User: The target is L antigen family member 3, from Clupeocephala.

Target sequence: MSLKSISANMLKKKKKMAEDVSGNNHAQQMLGFNLDVPFPSEREASIALNSLSPDREPRKGGITKELVAVGNVLSVRWTADEARVLRVSVGSFLDHLALVLETMEAFGPPIS

Starting minibinder: DEIIEEIIRRELREYRPKLRKIIFRIIKFYYGRPFSDEEEREIERKVNKIMRRFLRRYRKKLRKRLEEALQ

Folding the sequences together gives this model.
């Protein structure tokens, strides 16, 4: 899977998340969102995990974010009690993911 | 407008070192060793290009968010 393909898939998932969260306005339940990001190698998934892991977990605002790398896949799990908070957190993560992917493309080995 | 631009300037200035940390953490894993002066110049050039593209897009998003907050 190429780094450009990863970027395109994540942009599509961001659009779907925005649509789903907008339609789910009922504030009674915790909102969830899951993202699985395949990388070209275990090494790159591990680098991404290390670079994208938060320094702290804010519990105020009802949001959690958990990152795990398994094989070449970086898995991210969110829960939030407000759509706006979830949307901001997911958007910020995707912005940083794009930065990581651009950096890997610029400095990583060529993919055979 | 002046207030929005001031907020944006401050946010970008504070965000820059965080972004550089992310980028250099990745570069460090790929190289694994210290850089020569020539390598360092090329790395900084590429990093600056990556940073400029990111911050240009982020600035647009931030301005839109601030303008909506004022309504």
């Amino acid at each position: 899977m190429s780094l450009k393909s990863i970027s395109a898939n994540m942009l599509k998932k961001k659009k779907k998340m925005a649509e789903d969260v907008s339609g789910n306005n009922h504030a009674q339940q915790m909102l969830g969102f899951n993202l699985d990001v395949p990388f070209p190698s275990e090494r790159e998934a591990s680098i991404a995990l290390n670079s994208l892991s938060p320094d702290r977990e804010p519990r105020k605002g009802g949001i959690t974010k958990e990152l795990v790398a398994v094989g070449n896949v970086l898995s991210v799990r969110w829960t939030a009690d407000e759509a706006r908070v979830l949307r901001v957190s997911v958007g910020s993560f995707l912005d940083h993911l794009a930065l990581v992917l651009e950096t890997m493309e610029a400095f990583g080995p060529p993919i055979s | 407008d002046e207030i929005i631009e001031e907020i944006i300037r401050r946010e970008l200035r504070e965000y820059r070192p965080k972004l550089r940390k992310i980028i250099f953490r990745i570069i460090k894993f790929y190289y694994g060793r210290p850089f020569s002066d020539e390598e360092e110049r090329e790395i900084e050039r590429k990093v600056n290009k990556i940073m400029r593209r990111f911050l240009r897009r982020y600035r647009k998003k931030l301005r839109k968010r601030l303008e909506e907050a004022l309504q």

Advisor: All structures and outcomes here are computed, with effects on binding inferred from models of the complex and never measured.

User: Is I23V in the binder a favourable substitution?

Advisor: It is predicted to be about neutral, so the starting design remains the incumbent. Valine, like isoleucine, packs from the binder's first helix against target Leu99, suggesting this contact can spare a carbon.

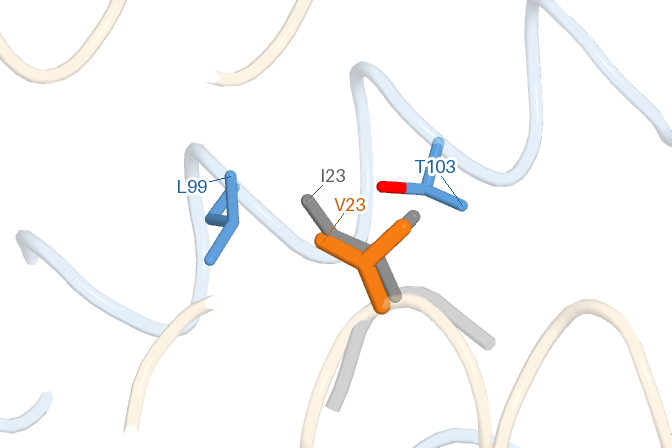
I23V near target Leu99 and Thr103, with the old side chain gray, the new one orange and target residues blue. These views use one predicted model apiece and draw its polar contacts as dashes; the text goes by what most predictions agree on, which may be fewer bonds.

User: Would you expect R25S/Y30L to help the binder engage the target?

Advisor: No, it should hinder engagement severely. Binder Arg25 hydrogen-bonds to the backbone of target Asn50, whereas serine only grazes target Ser51. Leucine at 30 touches target Ile47 and Phe107 but lacks the tyrosine's hydrogen bond to Glu44. Either substitution could be responsible.

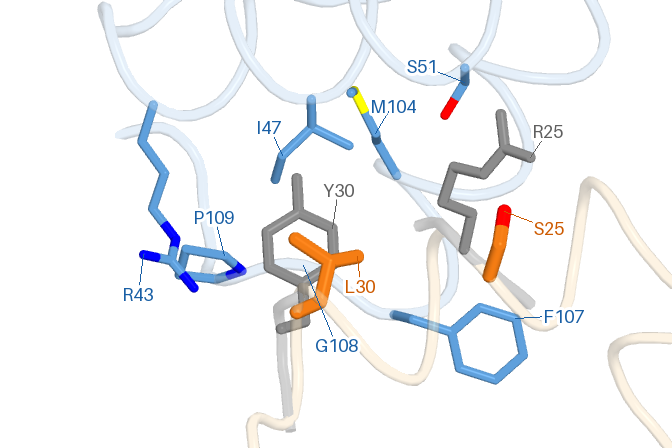
R25S/Y30L among target Arg43, Ile47, Ser51, Met104 and Phe107.

User: Would dropping the candidate with Y30L alone mean missing a better binder?

Advisor: No, predicted binding declines sharply. Binder Leu30 gains a backbone hydrogen bond to target Arg43, but gives up the Glu44 bond and packing on Met104, Gly108 and Pro109. With these neighbours, the smaller side chain apparently cannot replace the ring and its hydroxyl.

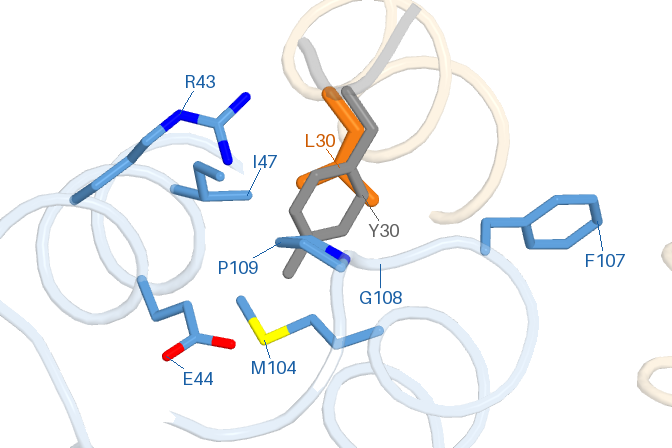
Y30L beside target Glu44, Ile47, Met104 and Phe107.

User: Summarise the binding consequence of I26T.

Advisor: Predicted binding is enhanced, and this candidate becomes the incumbent. Binder Ile26 packs on target Ile47, Val100 and Thr103. Threonine keeps only the Thr103 packing but hydrogen-bonds to Ser51, and binder Arg25 now also engages that serine. A small side chain with both a hydroxyl and a methyl seems to suit this partly polar spot.

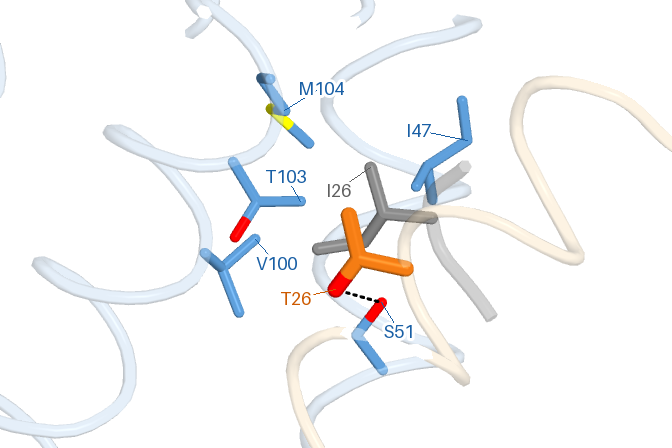
I26T among target Ile47, Ser51, Val100 and Thr103.

User: Does Y31L/F54I help or hurt?

Advisor: It hurts badly in the prediction. Binder Tyr31 rests on target Phe107, while leucine finds no steady partner. On the second helix, isoleucine at 54 keeps target Leu99 but loses Asp95. Both rings may provide useful reach, though their effects cannot be separated here.

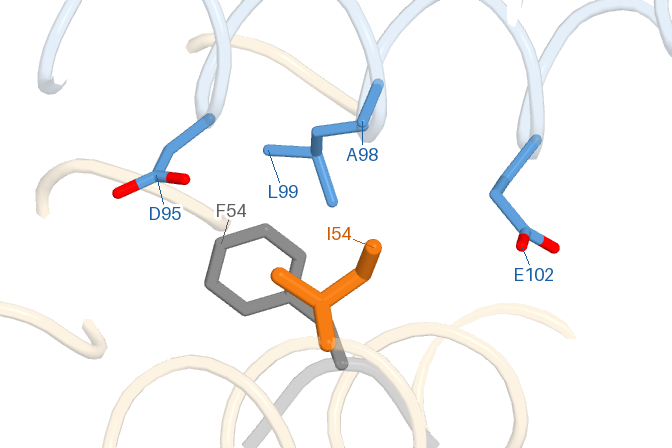
F54I near target Asp95, Leu99 and Glu102.

User: Is F54Q/R65E a favourable change?

Advisor: No, it is modelled as unfavourable. Binder Gln54 still touches target Leu99 and swaps packing on Asp95 for a hydrogen bond to its backbone, while binder Tyr15 loses its bond to target His96. Position 65 has no steady contact either way, so losing the aromatic ring is the likelier, though unproven, cause.

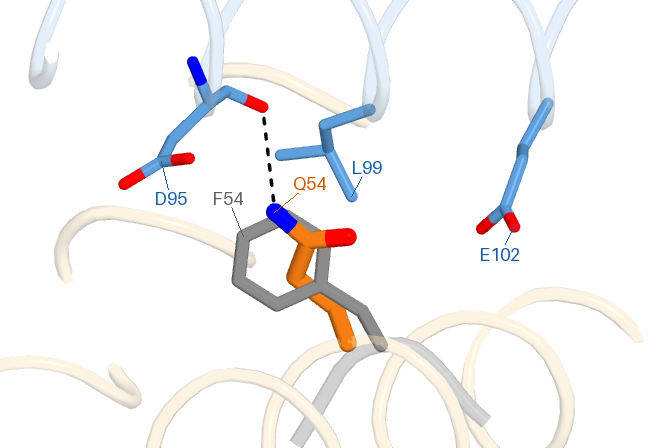
F54Q near target Asp95, Leu99 and Glu102.

User: Should L19H/R53E improve engagement?

Advisor: No, it should weaken it greatly. Binder His19 keeps the leucine's contact with target Leu99 and hydrogen-bonds to His96, but binder Tyr15 loses its own bond there. Binder Arg53 only brushes target Glu102, and glutamate loses even that. A polar ring against Leu99, or added negative charge near Glu102, might explain the drop.

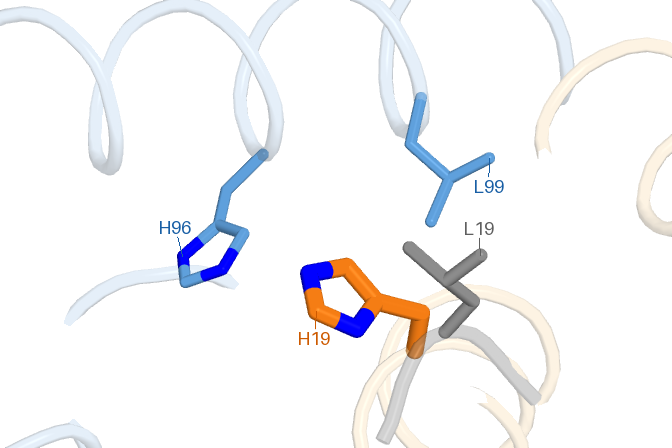
L19H beside target His96 and Leu99.

User: If I skip K46F/I50R, do I miss a better binder?

Advisor: No, computed binding declines. Binder Phe46 spreads across target Glu102, Thr103, Ala106 and Phe107 but cannot make the lysine's hydrogen bond to the Ala106 backbone. Arginine at 50 trades packing on target Thr103, Ala106 and Phe107 for Leu99 and a salt bridge with Glu102. Binder Phe54 also loses its packing, so the new contacts may displace more useful ones.

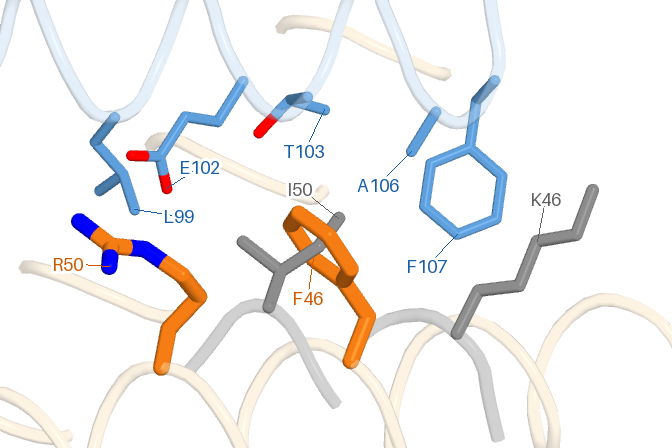
K46F/I50R along target Leu99, Glu102, Thr103, Ala106 and Phe107.

User: What is the binding consequence of I22M/K46H?

Advisor: Predicted binding is much reduced. Binder Met22 adds target Val100 to the isoleucine's contacts with His96 and Leu99. Binder His46 hydrogen-bonds to target Thr103 instead of the Ala106 backbone, and binder Ile50 slips off Phe107. Losing the lysine's bond may matter again, but methionine could share the blame.

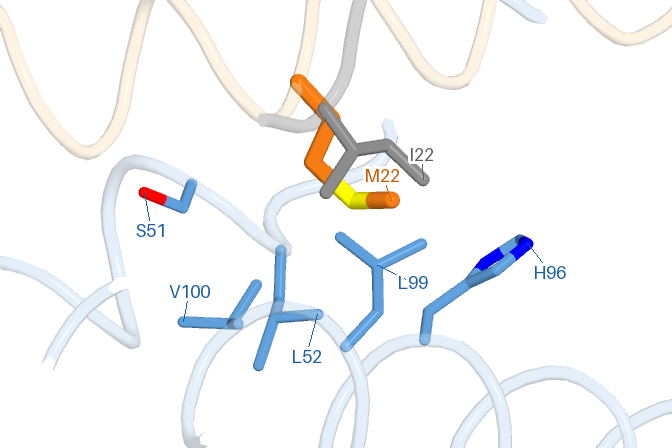
I22M near target His96, Leu99 and Val100.

User: Does I43V/K61G help or hurt?

Advisor: Neither, according to the models. Binder Val43 still packs on target Phe107. Glycine at 61 removes a salt bridge with target Asp95, but also a positive charge close to target Lys14, and these effects may offset each other.

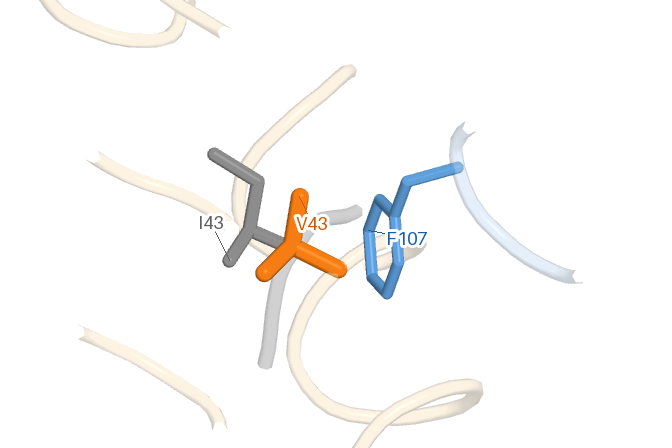
I43V beside target Phe107.

User: Is F29N/Y30L favourable for binding?

Advisor: Yes, it is predicted to be favourable, and it becomes the incumbent, carrying I26T forward. Binder Asn29 exchanges the phenylalanine's packing on target Ile47 and Asn50 for a hydrogen bond to Ser51. Binder Leu30 loses the bond to target Glu44 but retains Ile47, Met104 and the backbone bond to Arg43.

Y30L alone fares very poorly in the starting design, where it misses Met104. Its effect therefore seems to depend on its neighbours, with Thr26 and Asn29 perhaps letting it settle differently.

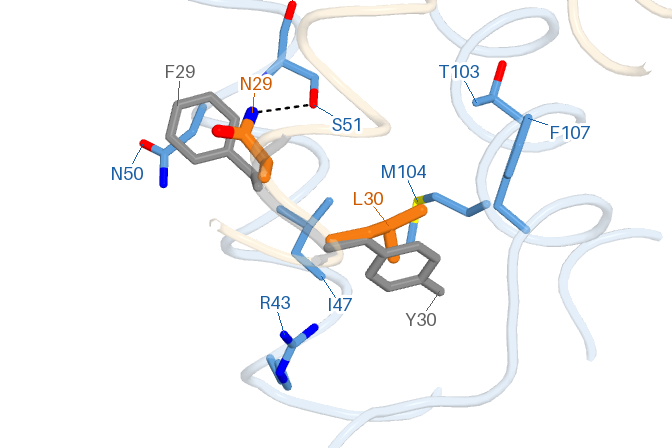
F29N/Y30L among target Arg43, Ile47, Asn50, Ser51 and Met104.

User: Would you expect I27M to help?

Advisor: No, it should hinder engagement. Binder Ile27 touches both target Thr103 and Phe107, while methionine keeps only Phe107. The compact, branched side chain probably fills this space better than a flexible, linear one.

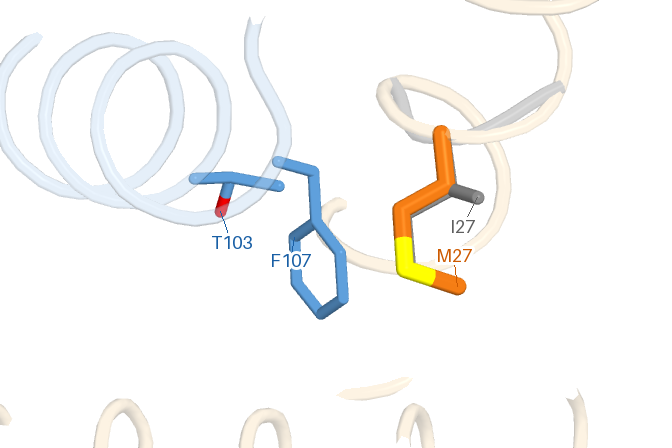
I27M beside target Thr103 and Phe107.

User: Would leaving out R53Q/K61L cost me a better binder?

Advisor: No, it is expected to bind about the same. Binder Gln53 gives up only a glancing contact with target Glu102. Binder Leu61 loses the salt bridge to target Asp95 and merely skims Lys14, again suggesting that the lysine is dispensable.

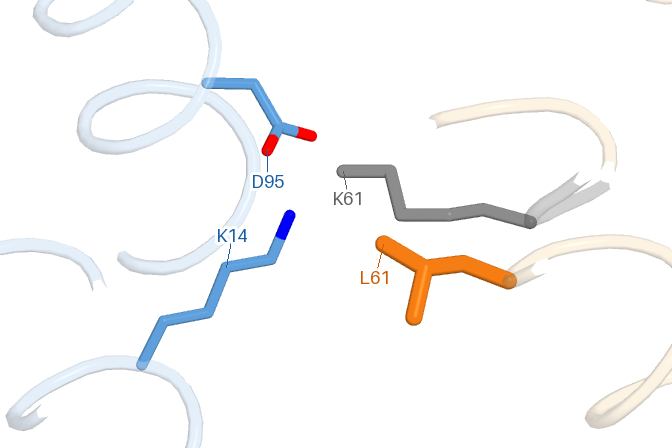
K61L near target Lys14 and Asp95.

User: Summarise the effect of R57E.

Advisor: Predicted binding is essentially unaltered. Binder Arg57 forms a salt bridge with target Glu102, and glutamate makes no steady contact. The pair may be too exposed to water to contribute much.

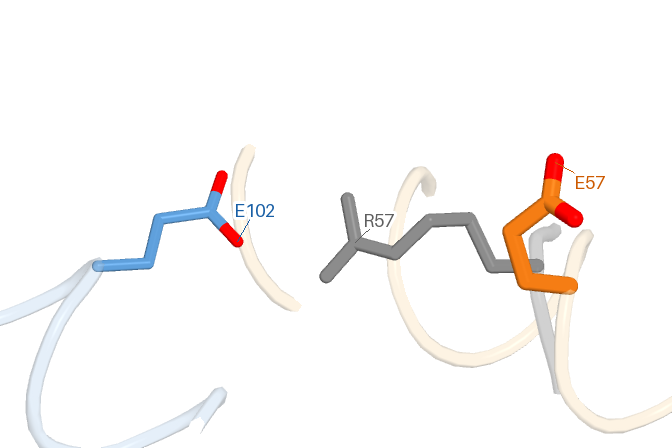
R57E near target Glu102.

User: Does K46W help or hurt?

Advisor: It hurts in the models. Binder Trp46 covers target Glu102, Thr103, Ala106 and Phe107 and hydrogen-bonds to Thr103. However, the lysine's bond to the Ala106 backbone disappears, as do the bonds from binder Tyr15 and Tyr31 to target His96 and Phe107. As with phenylalanine and histidine, a ring here seems to disturb the surrounding fit.

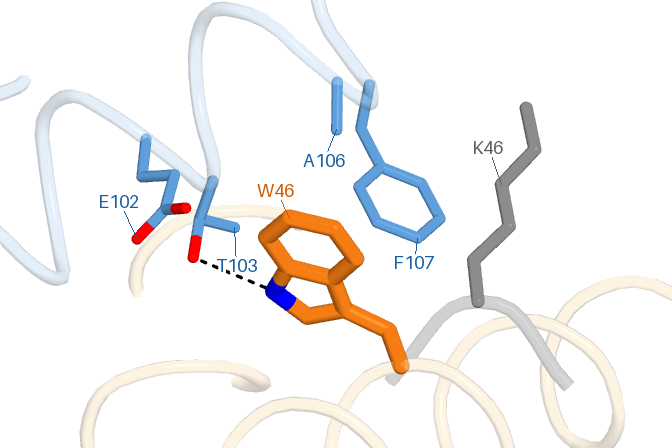
K46W against target Glu102, Thr103, Ala106 and Phe107.

User: Is I23V/Y31G a favourable pair?

Advisor: No, the prediction is unfavourable. Binder Val23 keeps target Leu99 and Thr103, but glycine loses both Tyr31's packing on target Phe107 and its hydrogen bond to that residue's backbone. Since I23V is neutral in the starting design, Y31G is the likelier cause.

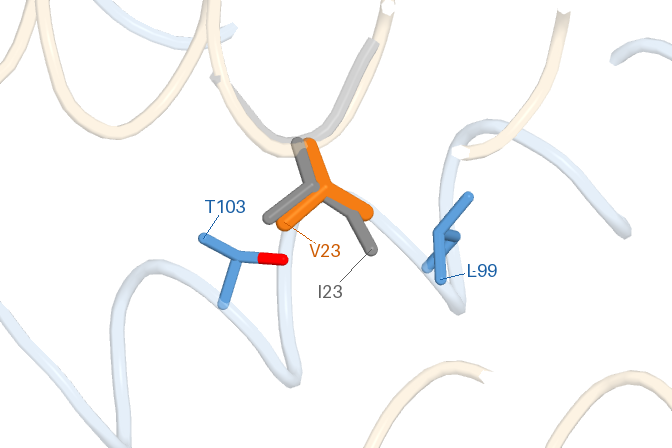
I23V beside target Leu99 and Thr103.

User: Should R57K help the binder engage?

Advisor: No, modelled engagement seems unaffected. Despite keeping the positive charge, binder Lys57 does not hold the salt bridge to target Glu102, which again looks optional.

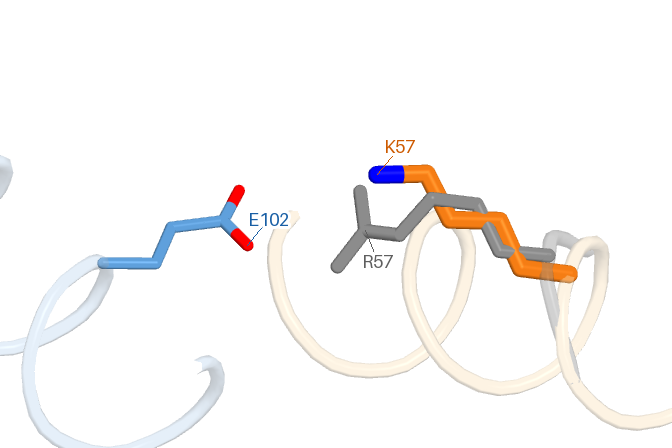
R57K near target Glu102.

User: Would dropping I23F mean missing a better binder?

Advisor: No, predicted binding falls steeply. Binder Phe23 touches target Leu99 and Thr103 just as isoleucine does, but binder Ile50 loses target Thr103 and Phe107. With valine tolerated here, the ring is probably too bulky and pushes its neighbour away.

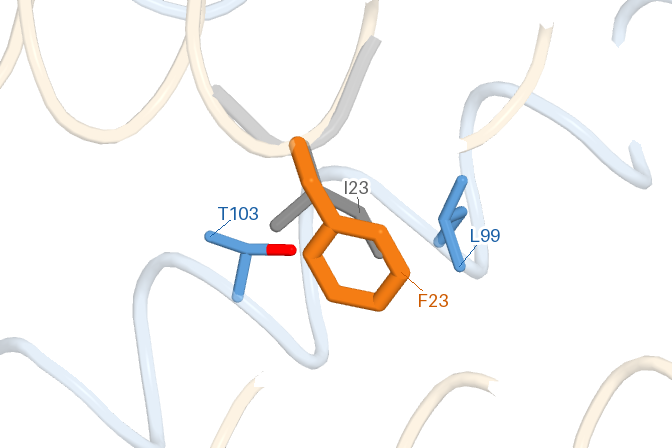
I23F against target Leu99 and Thr103.

User: What does L19V/R25K do to binding?

Advisor: Computed binding is about unchanged, so the incumbent stays. Binder Val19 still packs on target Leu99. Binder Lys25 keeps the arginine's salt bridge to target Asp55, while its hydrogen bonding moves from the backbone of Ser51 to that of Asn50 and Ser53. Both substitutions preserve the original chemistry, which probably explains the tolerance.

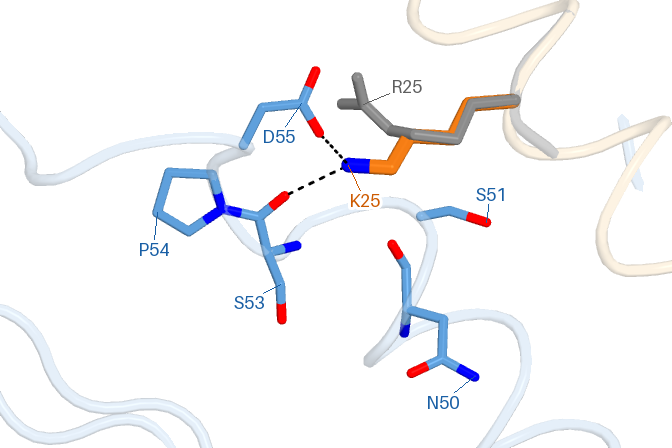
R25K near target Asn50, Ser51, Ser53 and Asp55.

User: Which design comes out best overall?

Advisor: The one carrying I26T/F29N/Y30L. It is predicted to bind far better than the starting design, with a confidently modelled interface.

Final sequence: DEIIEEIIRRELREYRPKLRKIIFRTIKNLYGRPFSDEEEREIERKVNKIMRRFLRRYRKKLRKRLEEALQ

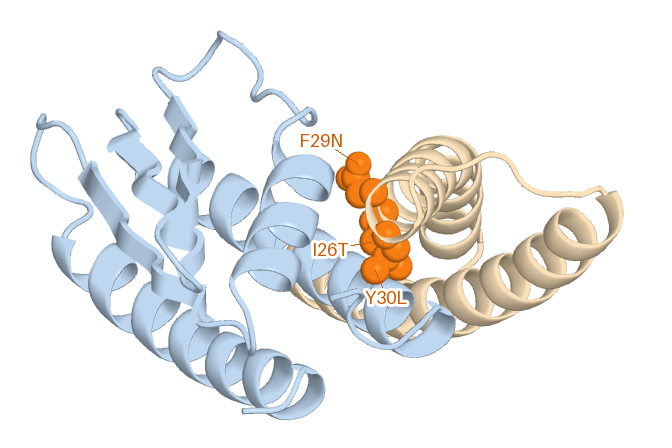
The whole final complex, with the target pale blue, the binder pale orange and side chains that differ from the start as orange spheres.

User: What does this target want from a binder?

Advisor: The predictions favor close hydrophobic packing along the target helix bearing Leu99, Thr103 and Phe107. Binder positions 19, 22, 23, 27, 43 and 50 supply it with aliphatic side chains, and valine is tolerated at 19, 23 and 43. The aromatic binder residues Tyr31 and Phe54 appear worth keeping, although both are only replaced within pairs.

At target Ser51, the models favor small hydrogen-bonding partners: binder Thr26, and Asn29 together with Leu30 against target Ile47 and Met104. Arginine or lysine at binder 25 reaches target Asp55 in the adjoining loop, while binder Lys46 and Tyr15 hydrogen-bond to the target's Ala106 backbone and His96.

The predictions argue against phenylalanine at binder 23, methionine at 27, rings at 46, and leucine at 30 while Ile26 and Phe29 remain. The salt bridges from binder 57 and 61 seem expendable, and extra contacts are best avoided when they displace the central packing.